# Changing a nanobody against tRNA(Ile)-lysidine synthase

The target, from bacterial tRNA(Ile)-lysidine synthase and possibly a single domain of it: MQFGRFRVAARLARCQGPASVAEPALARDRLPATLTVRSWRPGDRIRPLGLGGTKTLQDVFTDAKVPRALRAELPVVEAAGEIAWVAGVCVSERFAARPREPAVVLSARLARGDGDSAEG

The starting binder, a 116-residue nanobody: QVQLQESGGGLVQPGGSLRLSCAASGDIFPDESVGWYRQSPGKQRELVATIAKNGIIIHVYSVKGRFTISRENAKNAWYLQMNSLKPEDTGVYYCHADWGLNKESWGQGTQVTVSS

Co-folded model of the target and the binder:
Amino acid sequence: MQFGRFRVAARLARCQGPASVAEPALARDRLPATLTVRSWRPGDRIRPLGLGGTKTLQDVFTDAKVPRALRAELPVVEAAGEIAWVAGVCVSERFAARPREPAVVLSARLARGDGDSAEG
Amino acid sequence: QVQLQESGGGLVQPGGSLRLSCAASGDIFPDESVGWYRQSPGKQRELVATIAKNGIIIHVYSVKGRFTISRENAKNAWYLQMNSLKPEDTGVYYCHADWGLNKESWGQGTQVTVSS
């Protein structure tokens, strides 16, 4: 599915490896049936996996050196009113699957139209 | 080649409802997801909602609580129930299917206009 310039996808899998911000595995049993995708807002917060606390998305973007022009375009995935994933940047500890758990794996890739097929 | 056909668009007053339908021509069900996009005048095409074959729904925040996507596998069809429509929902609505392997299909679009 396309959100802005990104192609966002979800698939079922079993969590197999270390957490990835590019293709996070989120525990299926902790997710609602419906996920919401949006752009970030001032005041947004996430509990980053491995941090042991909460950060604002402003701080997350600054610490990850996300270019300002890209920040508004990044997909932010919400689950039950909480931010679960900032595409390519941060995954929430509250939803991250443990090894061997059934999971929903999310991905987001730049949707360059048919540019990939044109460049072969 | 699978073709997608939308229906159910039209003119409605604010607060009204519409139900969009999409039918795929062929017996092949999409491998990843099906959904709806819209394009408002002067804006880029944006996601409205998708439903994956695993049943996970993703929608944009602006339609949360108002729009419901569903799919009917036996008919190779999917639907968008749009309630509490606002003028900001005006645009051309496209159904979309993701077949995997960077292959996708789009409908030609159906106009939805929300105006008094």
């Amino acid at each position: 599915m396309q959100f802005g310039r990104f192609r966002v996808a979800a698939r079922l899998a079993r969590c197999q490896g270390p957490a990835s911000v590019a293709e996070p595995a989120l525990a299926r049993d902790r997710l609602p049936a419906t996920l919401t995708v949006r752009s970030w807002r001032p005041g947004d917060r996430i509990r980053p996996l491995g941090l042991g606390g909460t950060k604002t998305l402003q701080d997350v973007f600054t610490d990850a050196k996300v270019p300002r022009a890209l920040r508004a375009e990044l997909p932010v995935v919400e689950a039950a009113g909480e931010i679960a994933w900032v595409a390519g940047v941060c995954v929430s500890e509250r939803f991250a699957a443990r090894p061997r758990e059934p999971a929903v794996v999310l991905s987001a890739r730049l949707a360059r139209g048919d540019g990939d097929s044109a460049e072969g | 080649q699978v073709q997608l056909q939308e229906s159910g668009g039209g003119l409605v007053q604010p607060g009204g409802s519409l139900r969009l339908s999409c039918a795929a021509s062929g017996d092949i069900f999409p491998d990843e997801s099906v959904g709806w996009y819209r394009q408002s005048p002067g804006k880029q095409r944006e996601l409205v909602a998708t439903i994956a074959k695993n049943g996970i729904i993703i929608h944009v925040y602006s339609v949360k609580g108002r729009f419901t996507i569903s799919r009917e596998n036996a008919k190779n069809a999917w639907y968008l129930q749009m309630n509490s429509l606002k003028p900001e929902d005006t645009g051309v609505y496209y159904c979309h299917a993701d077949w995997g392997l960077n292959k996708e299909s789009w409908g030609q679009g159906t106009q939805v206009t929300v105006s008094s």

The site centred on the target's N-terminus and its strand from Leu35 to Arg38. The binder's CDR2 and adjoining framework lay along that strand, with Ile57, His59 and Tyr61 making backbone hydrogen bonds to the target. Binder Tyr37, Leu47, Thr50 and Ile58 gathered around target Met1. Two salt bridges joined binder Lys64 to target Glu78 and binder Asp98 to target Arg7. Numbering is sequential along each chain, not an antibody scheme.

All structures and binding outcomes here were computed, not measured. At each step, a script applied changes to the incumbent, the best design so far, and the variant was compared with it.

## Step 1: I58L

With I58L introduced, predicted binding was looser. Binder Ile58 had rested against target Met1, Leu35 and Val37, whereas the leucine variant could not be placed reliably. Leucine is just as hydrophobic but branches one carbon farther from the backbone, so shape probably mattered in this patch. The starting design stayed.

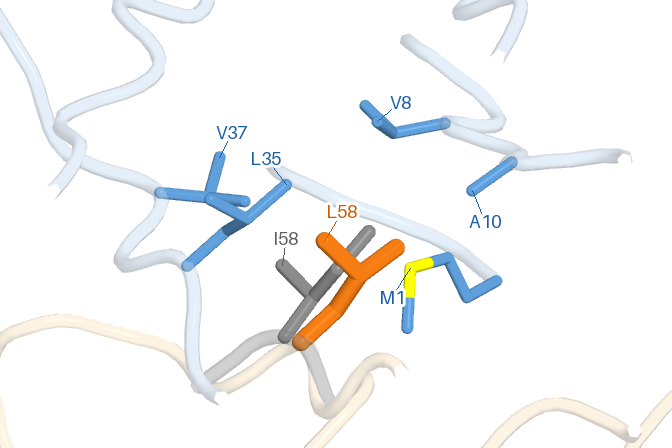
I58L near target Met1, Leu35 and Val37, with the old side chain gray, the new one orange and target residues blue. Each close-up shows one of several predicted models, with close polar atoms joined by dashes; only those that persist from model to model count as bonds in the text.

## Step 2: T50M

The T50M variant was predicted to bind more weakly than the incumbent. Binder Thr50 in CDR2 had set its short, branched side chain against target Met1. Methionine is longer and more flexible and lacks the hydroxyl, but with no dependable model of the complex, the cause remained unclear. Threonine was kept.

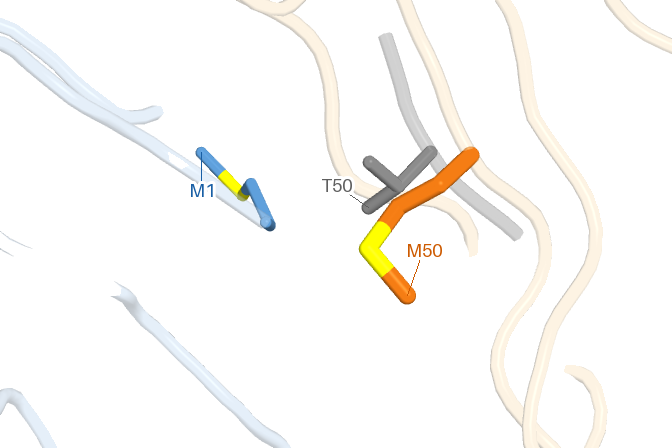
T50M beside target Met1.

## Step 3: S33E

For S33E, computed binding went up sharply. Binder Ser33 in CDR1 had made no lasting contact, while glutamate lay against target Met1 and hydrogen-bonded to its backbone. The longer side chain apparently supplied both the reach and an acceptor for that bond.

CDR2 adjusted too: binder Ile56 traded target Leu35 for Ala10, and binder Ile57 lost its backbone bond to target Ala33. This variant became the incumbent.

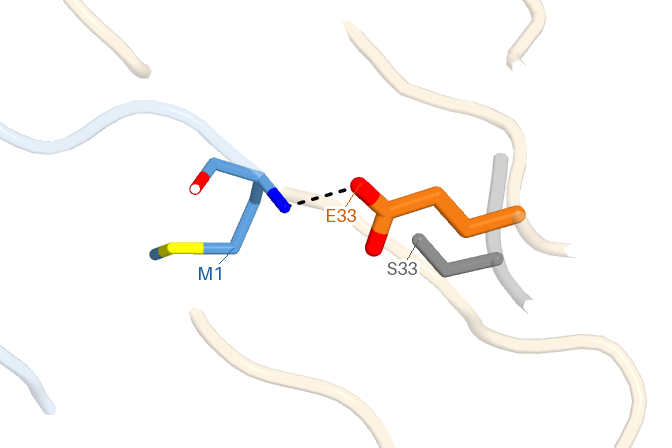
S33E beside target Met1.

## Step 4: E33Y + I56Y + H59V

Introducing E33Y + I56Y + H59V gave far looser predicted binding, and no trustworthy pose. Gone were the binder's Glu33 carboxylate at target Met1, the Ile56 side chain against target Ala10, Leu12 and Val104, and the His59 ring beside target Thr34 and Thr36. Valine has no side-chain hydrogen bond to offer Thr36, and the tyrosines added bulk. Any of these could have contributed, and none was kept.

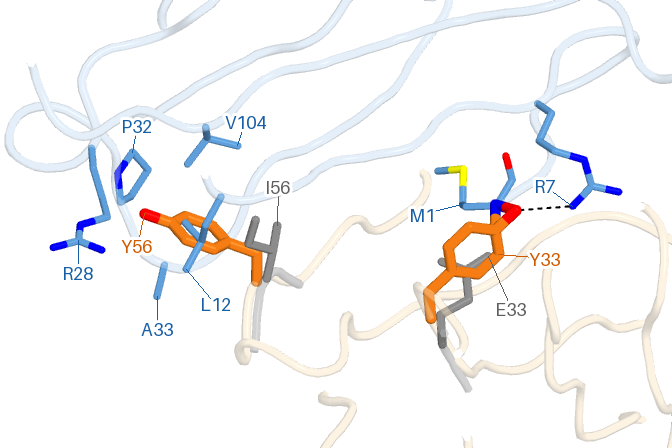
I56Y and E33Y with target residues including Met1, Arg7, Leu12 and Val104.

## Step 5: I57K

The I57K variant showed weaker modelled binding than the incumbent. Like isoleucine, binder Lys57 touched target Thr34 and made a backbone bond to Leu35. The losses came farther along: binder His59 gave up its packing and hydrogen bond with target Thr36, and binder Val60 left target Phe3. Branched isoleucine favors an extended backbone and may have held its neighbours in place better, so it stayed.

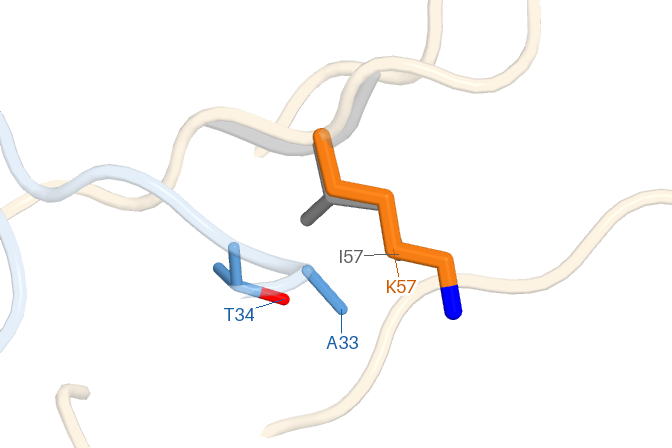
I57K beside target Ala33 and Thr34.

## Step 6: I56V

With I56V, predicted binding went down. Binder Ile56 had spanned target Ala10, Leu12 and Val104, but valine reached only Val104. The two side chains differ by a single carbon, which was apparently needed to bridge this hydrophobic patch. The change was dropped.

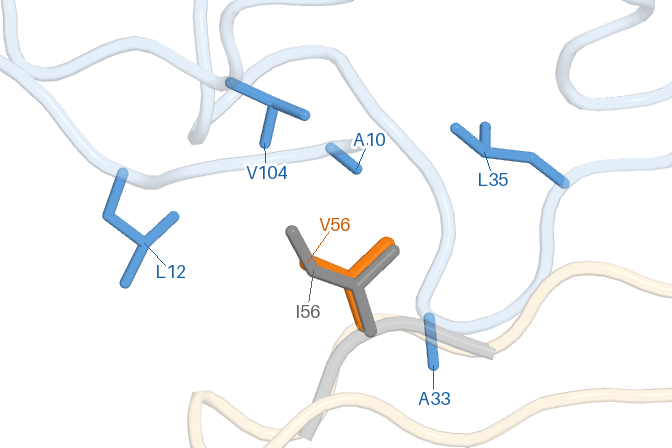
I56V among target Ala10, Leu12, Leu35 and Val104.

## Step 7: N54D + I58L + N102Y

Once N54D + I58L + N102Y went in, computed binding was much looser. Binder Asp54 still touched target Leu12 but lost asparagine's hydrogen bond to the Ala10 backbone, perhaps because aspartate has no side-chain donor. Binder Leu58 kept target Met1 and exchanged Val37 for Ala10 and Leu35. CDR3 position 102 found no regular partner in either form.

Binder Ile57 regained its backbone bond to target Ala33, but binder Glu33 and Ile56 stopped packing against target Met1 and Ala10, respectively. I58L had already fared worse alone, though its share here was unknown. The incumbent held.

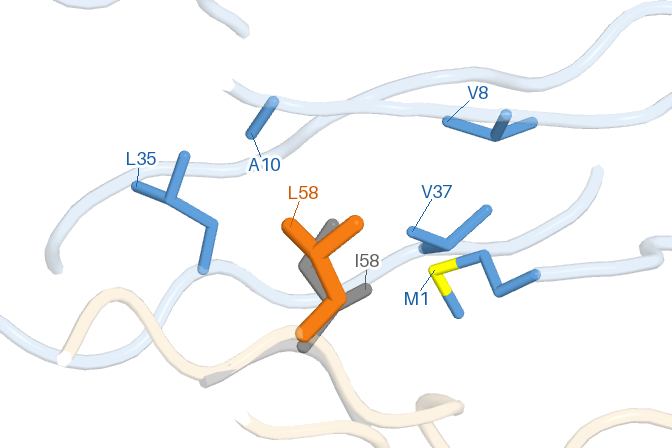
I58L with target Met1, Ala10, Leu35 and Val37.

## Step 8: N54G

The N54G variant was expected to bind more strongly than the incumbent. Binder Asn54 had bonded to the target's Ala10 backbone and leaned on Leu12, whereas glycine only grazed Leu12 and Arg28. In return, binder Ile56 picked up target Arg11, and binder Ile58 recovered target Leu35.

Glycine allows backbone angles that other residues find costly, so it may have let the CDR2 turn seat both isoleucines better, outweighing the lost bond. The change was carried forward.

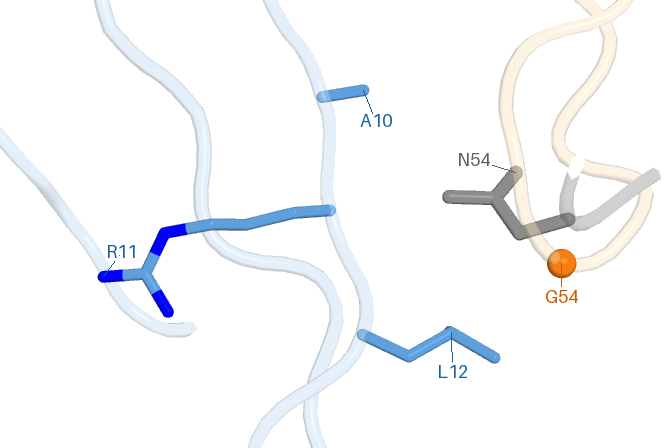
N54G near target Ala10, Arg11 and Leu12.

## Step 9: I28V

For I28V, predicted binding stayed about the same. Neither side chain at this CDR1 position engaged the target consistently, which probably explains why losing a carbon mattered less than at binder position 56. The incumbent kept Ile28.

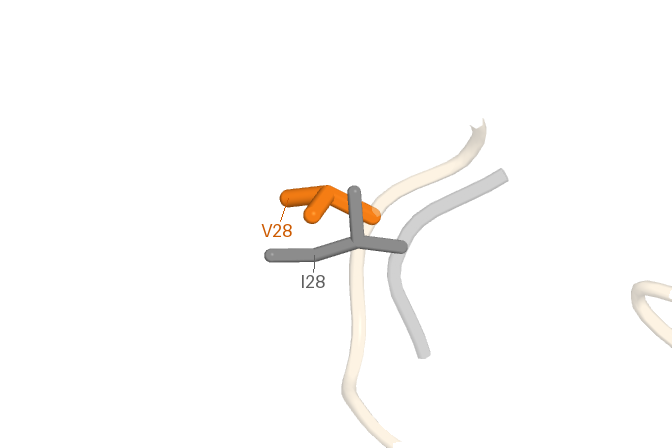
I28V, with no target residue close enough to draw.

## Step 10: G54N + I56R + I57V

Introducing G54N + I56R + I57V led to far looser modelled binding, with no settled placement of the binder. Asn54 undid the earlier gain, and Val57 shortened the side chain that had touched target Thr34. Arg56 put a positive charge where isoleucine had met target Ala10, Leu12, Val104 and the already positive Arg11. That looked like a poor match, although it was not tested alone. All were discarded.

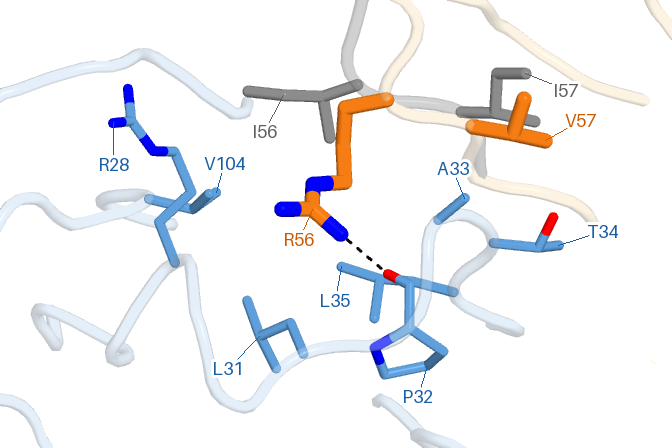
I56R and I57V near target Arg28, Thr34, Leu35 and Val104.

## Step 11: P30S

The P30S variant showed predicted binding roughly on par with the incumbent. Binder position 30 had no sustained target contact as proline or serine, and the rigid ring seemed to add little in this part of CDR1. With no clear gain, proline remained.

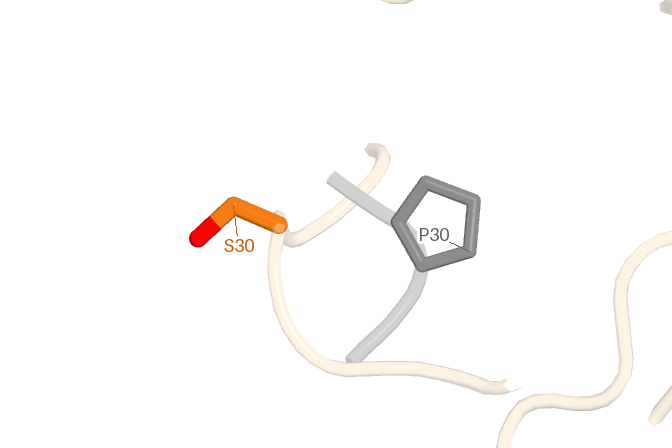
P30S with the old binder laid onto the new pose, and no target residue near enough to show.

## Step 12: I58K

With I58K, computed binding went down steeply. Binder Ile58 had nestled among target Met1, Leu35 and Val37, and the lysine variant yielded no credible complex. Burying a charged amine among nonpolar side chains costs it its surrounding water with nothing in return, a likely reason for the drop. Isoleucine stayed.

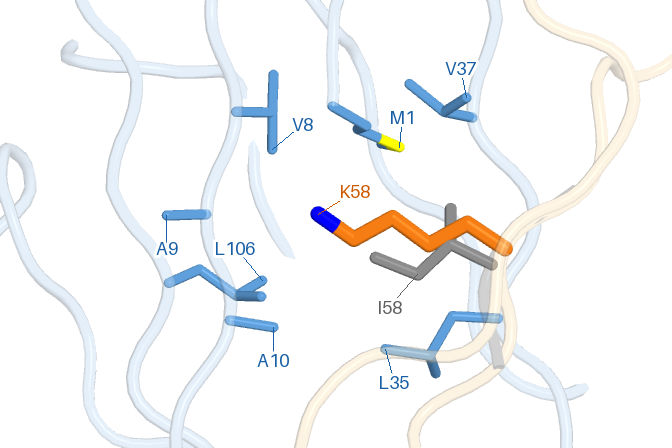
I58K laid onto the earlier design's pose, with target Met1, Leu35, Val37 and Leu106.

## Step 13: G54Y + I56L + I58S

When G54Y + I56L + I58S was introduced, predicted binding became much looser, and the binder's position was uncertain. Tyr54 put a large ring into the turn, Leu56 reshaped the side chain that had covered target Ala10, Arg11, Leu12 and Val104, and Ser58 offered little to target Met1, Leu35 and Val37. CDR2 plausibly lost both flexibility and hydrophobic fit, and the incumbent stood.

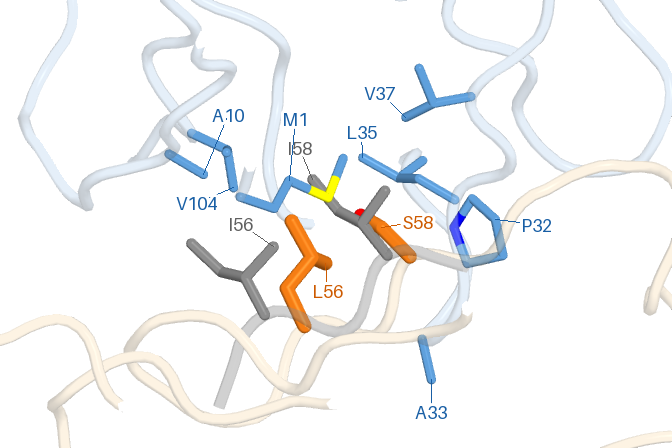
I56L and I58S near target Met1, Ala10, Leu35, Val37 and Val104.

## Step 14: D31I + A52T + D98E

The D31I + A52T + D98E variant showed stronger predicted binding than the incumbent. Binder Asp98 in CDR3 no longer held its original salt bridge to target Arg7. Glutamate, one carbon longer, restored it and also hydrogen-bonded to the target's Met1 backbone. Binder position 31 stayed without a regular contact, and position 52 only brushed target Ala10 before and after.

The contacts pointed to Glu98, but no variant isolated it. All three changes were carried forward.

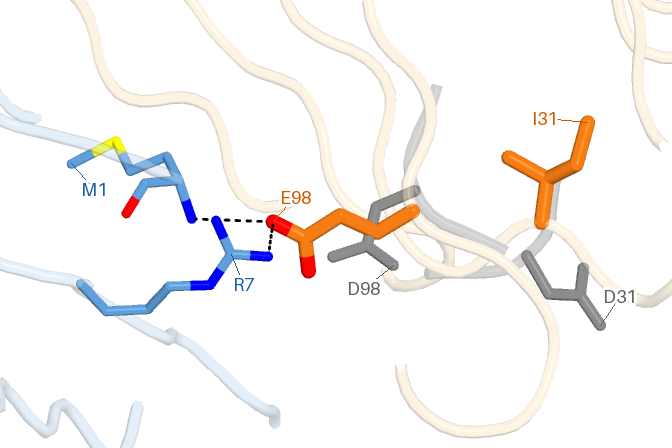
D98E and D31I, with target Met1 and Arg7.

## Step 15: I57P + I58P + E98Q

For I57P + I58P + E98Q, modelled binding fell a long way, and no convincing arrangement emerged. Proline lacks a backbone NH and bends strands, so two in a row probably disrupted the binder segment that had bonded to target Leu35 and packed against Met1, Thr34 and Val37. Gln98 also removed the charge that had paired with target Arg7. The set was rejected.

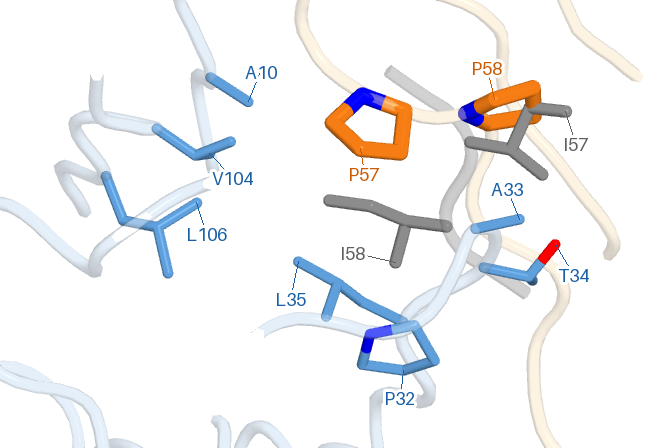
I58P and I57P laid onto the earlier design's pose, near target Ala10, Thr34 and Leu35.

## Step 16: T50Y + I57F + E104D

Introducing T50Y + I57F + E104D gave looser predicted binding. Binder Tyr50 still touched target Met1, and binder Phe57 kept the contact with target Thr34 and the backbone bond to Leu35. Binder Asp104 lost glutamate's faint contact with target Arg7.

Elsewhere, binder Thr52 settled against target Ala10, but binder Glu33 lost both its interactions with target Met1, and binder Ile58 left target Leu35. The tyrosine ring may have displaced Glu33, though the changes could not be separated. The incumbent remained.

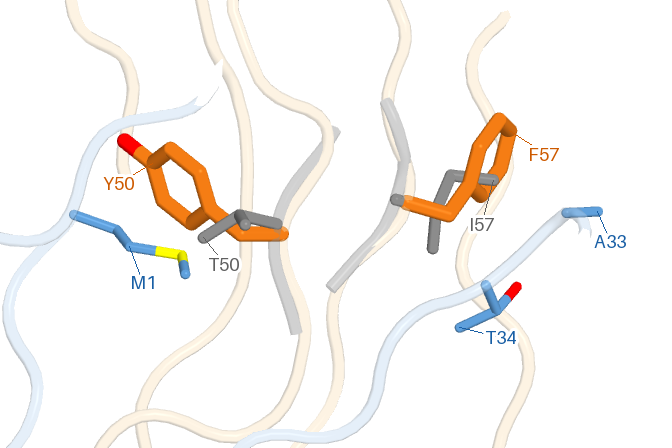
I57F and T50Y with target Met1, Ala33 and Thr34.

## Step 17: I56M + I58S + E98P

The I56M + I58S + E98P variant was predicted to bind far more weakly than the incumbent and could not be positioned with any certainty. The binder's two isoleucines on the hydrophobic patches gave way to flexible methionine and small, polar serine. Proline could replace neither of binder Glu98's links to target Met1 and Arg7. These losses probably compounded, and the changes were dropped.

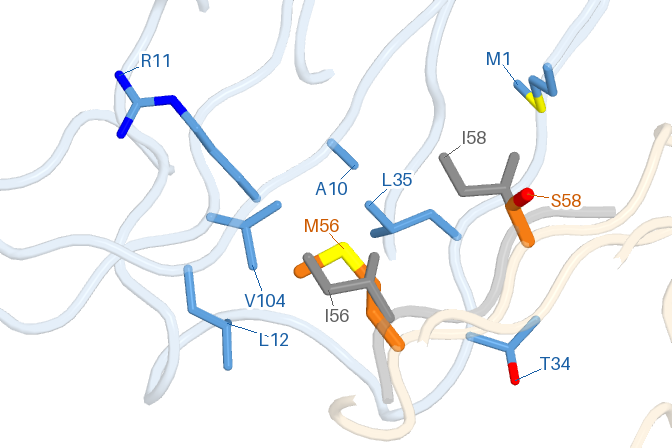
I58S and I56M laid onto the earlier design's pose, near target Met1, Ala10, Leu12, Leu35 and Val104.

## The best design

The best design came from step 14 and carried D31I + S33E + A52T + N54G + D98E. Its interface was modelled with confidence, and its predicted binding was far stronger than the starting design's.

Its sequence: QVQLQESGGGLVQPGGSLRLSCAASGDIFPIEEVGWYRQSPGKQRELVATITKGGIIIHVYSVKGRFTISRENAKNAWYLQMNSLKPEDTGVYYCHAEWGLNKESWGQGTQVTVSS

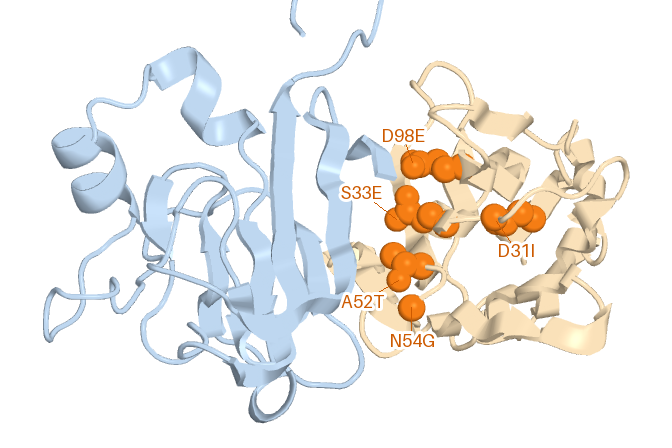
The whole final complex, with the target pale blue, the binder pale orange and the side chains that differ from the start as orange spheres.

## What this target wants

The predictions favored a binder that paired with the target's strand and enclosed its N-terminus. Binder Ile57, His59 and Tyr61 supplied backbone bonds to target Leu35 and Val37, and His59 also hydrogen-bonded to Thr36. Binder Tyr37, Val60 and Lys64 added contacts with target Gln2, Phe3 and Glu78, respectively, but were never varied.

Hydrophobic shape appeared to matter closely. Isoleucine was preferred at binder position 56, against target Ala10, Arg11, Leu12 and Val104, and at 58, against target Met1, Leu35 and Val37. Even valine at 56 or leucine at 58 lowered predicted binding. Glycine at 54 seemed to help both isoleucines sit well.

Around target Met1, the predictions favored threonine at binder position 50 and a glutamate at 33 long enough to reach the target's backbone. Glutamate at 98 reached both Met1 and Arg7, though its benefit was seen only alongside other changes. Binder positions 28 and 30 tolerated the substitutions tried.

The predictions argued against lysine at binder position 57 or 58 and methionine at 50. Less directly, from combined changes, they disfavored proline in the pairing strand, bulky or charged residues at 56, serine at 58 and removal of either interface glutamate.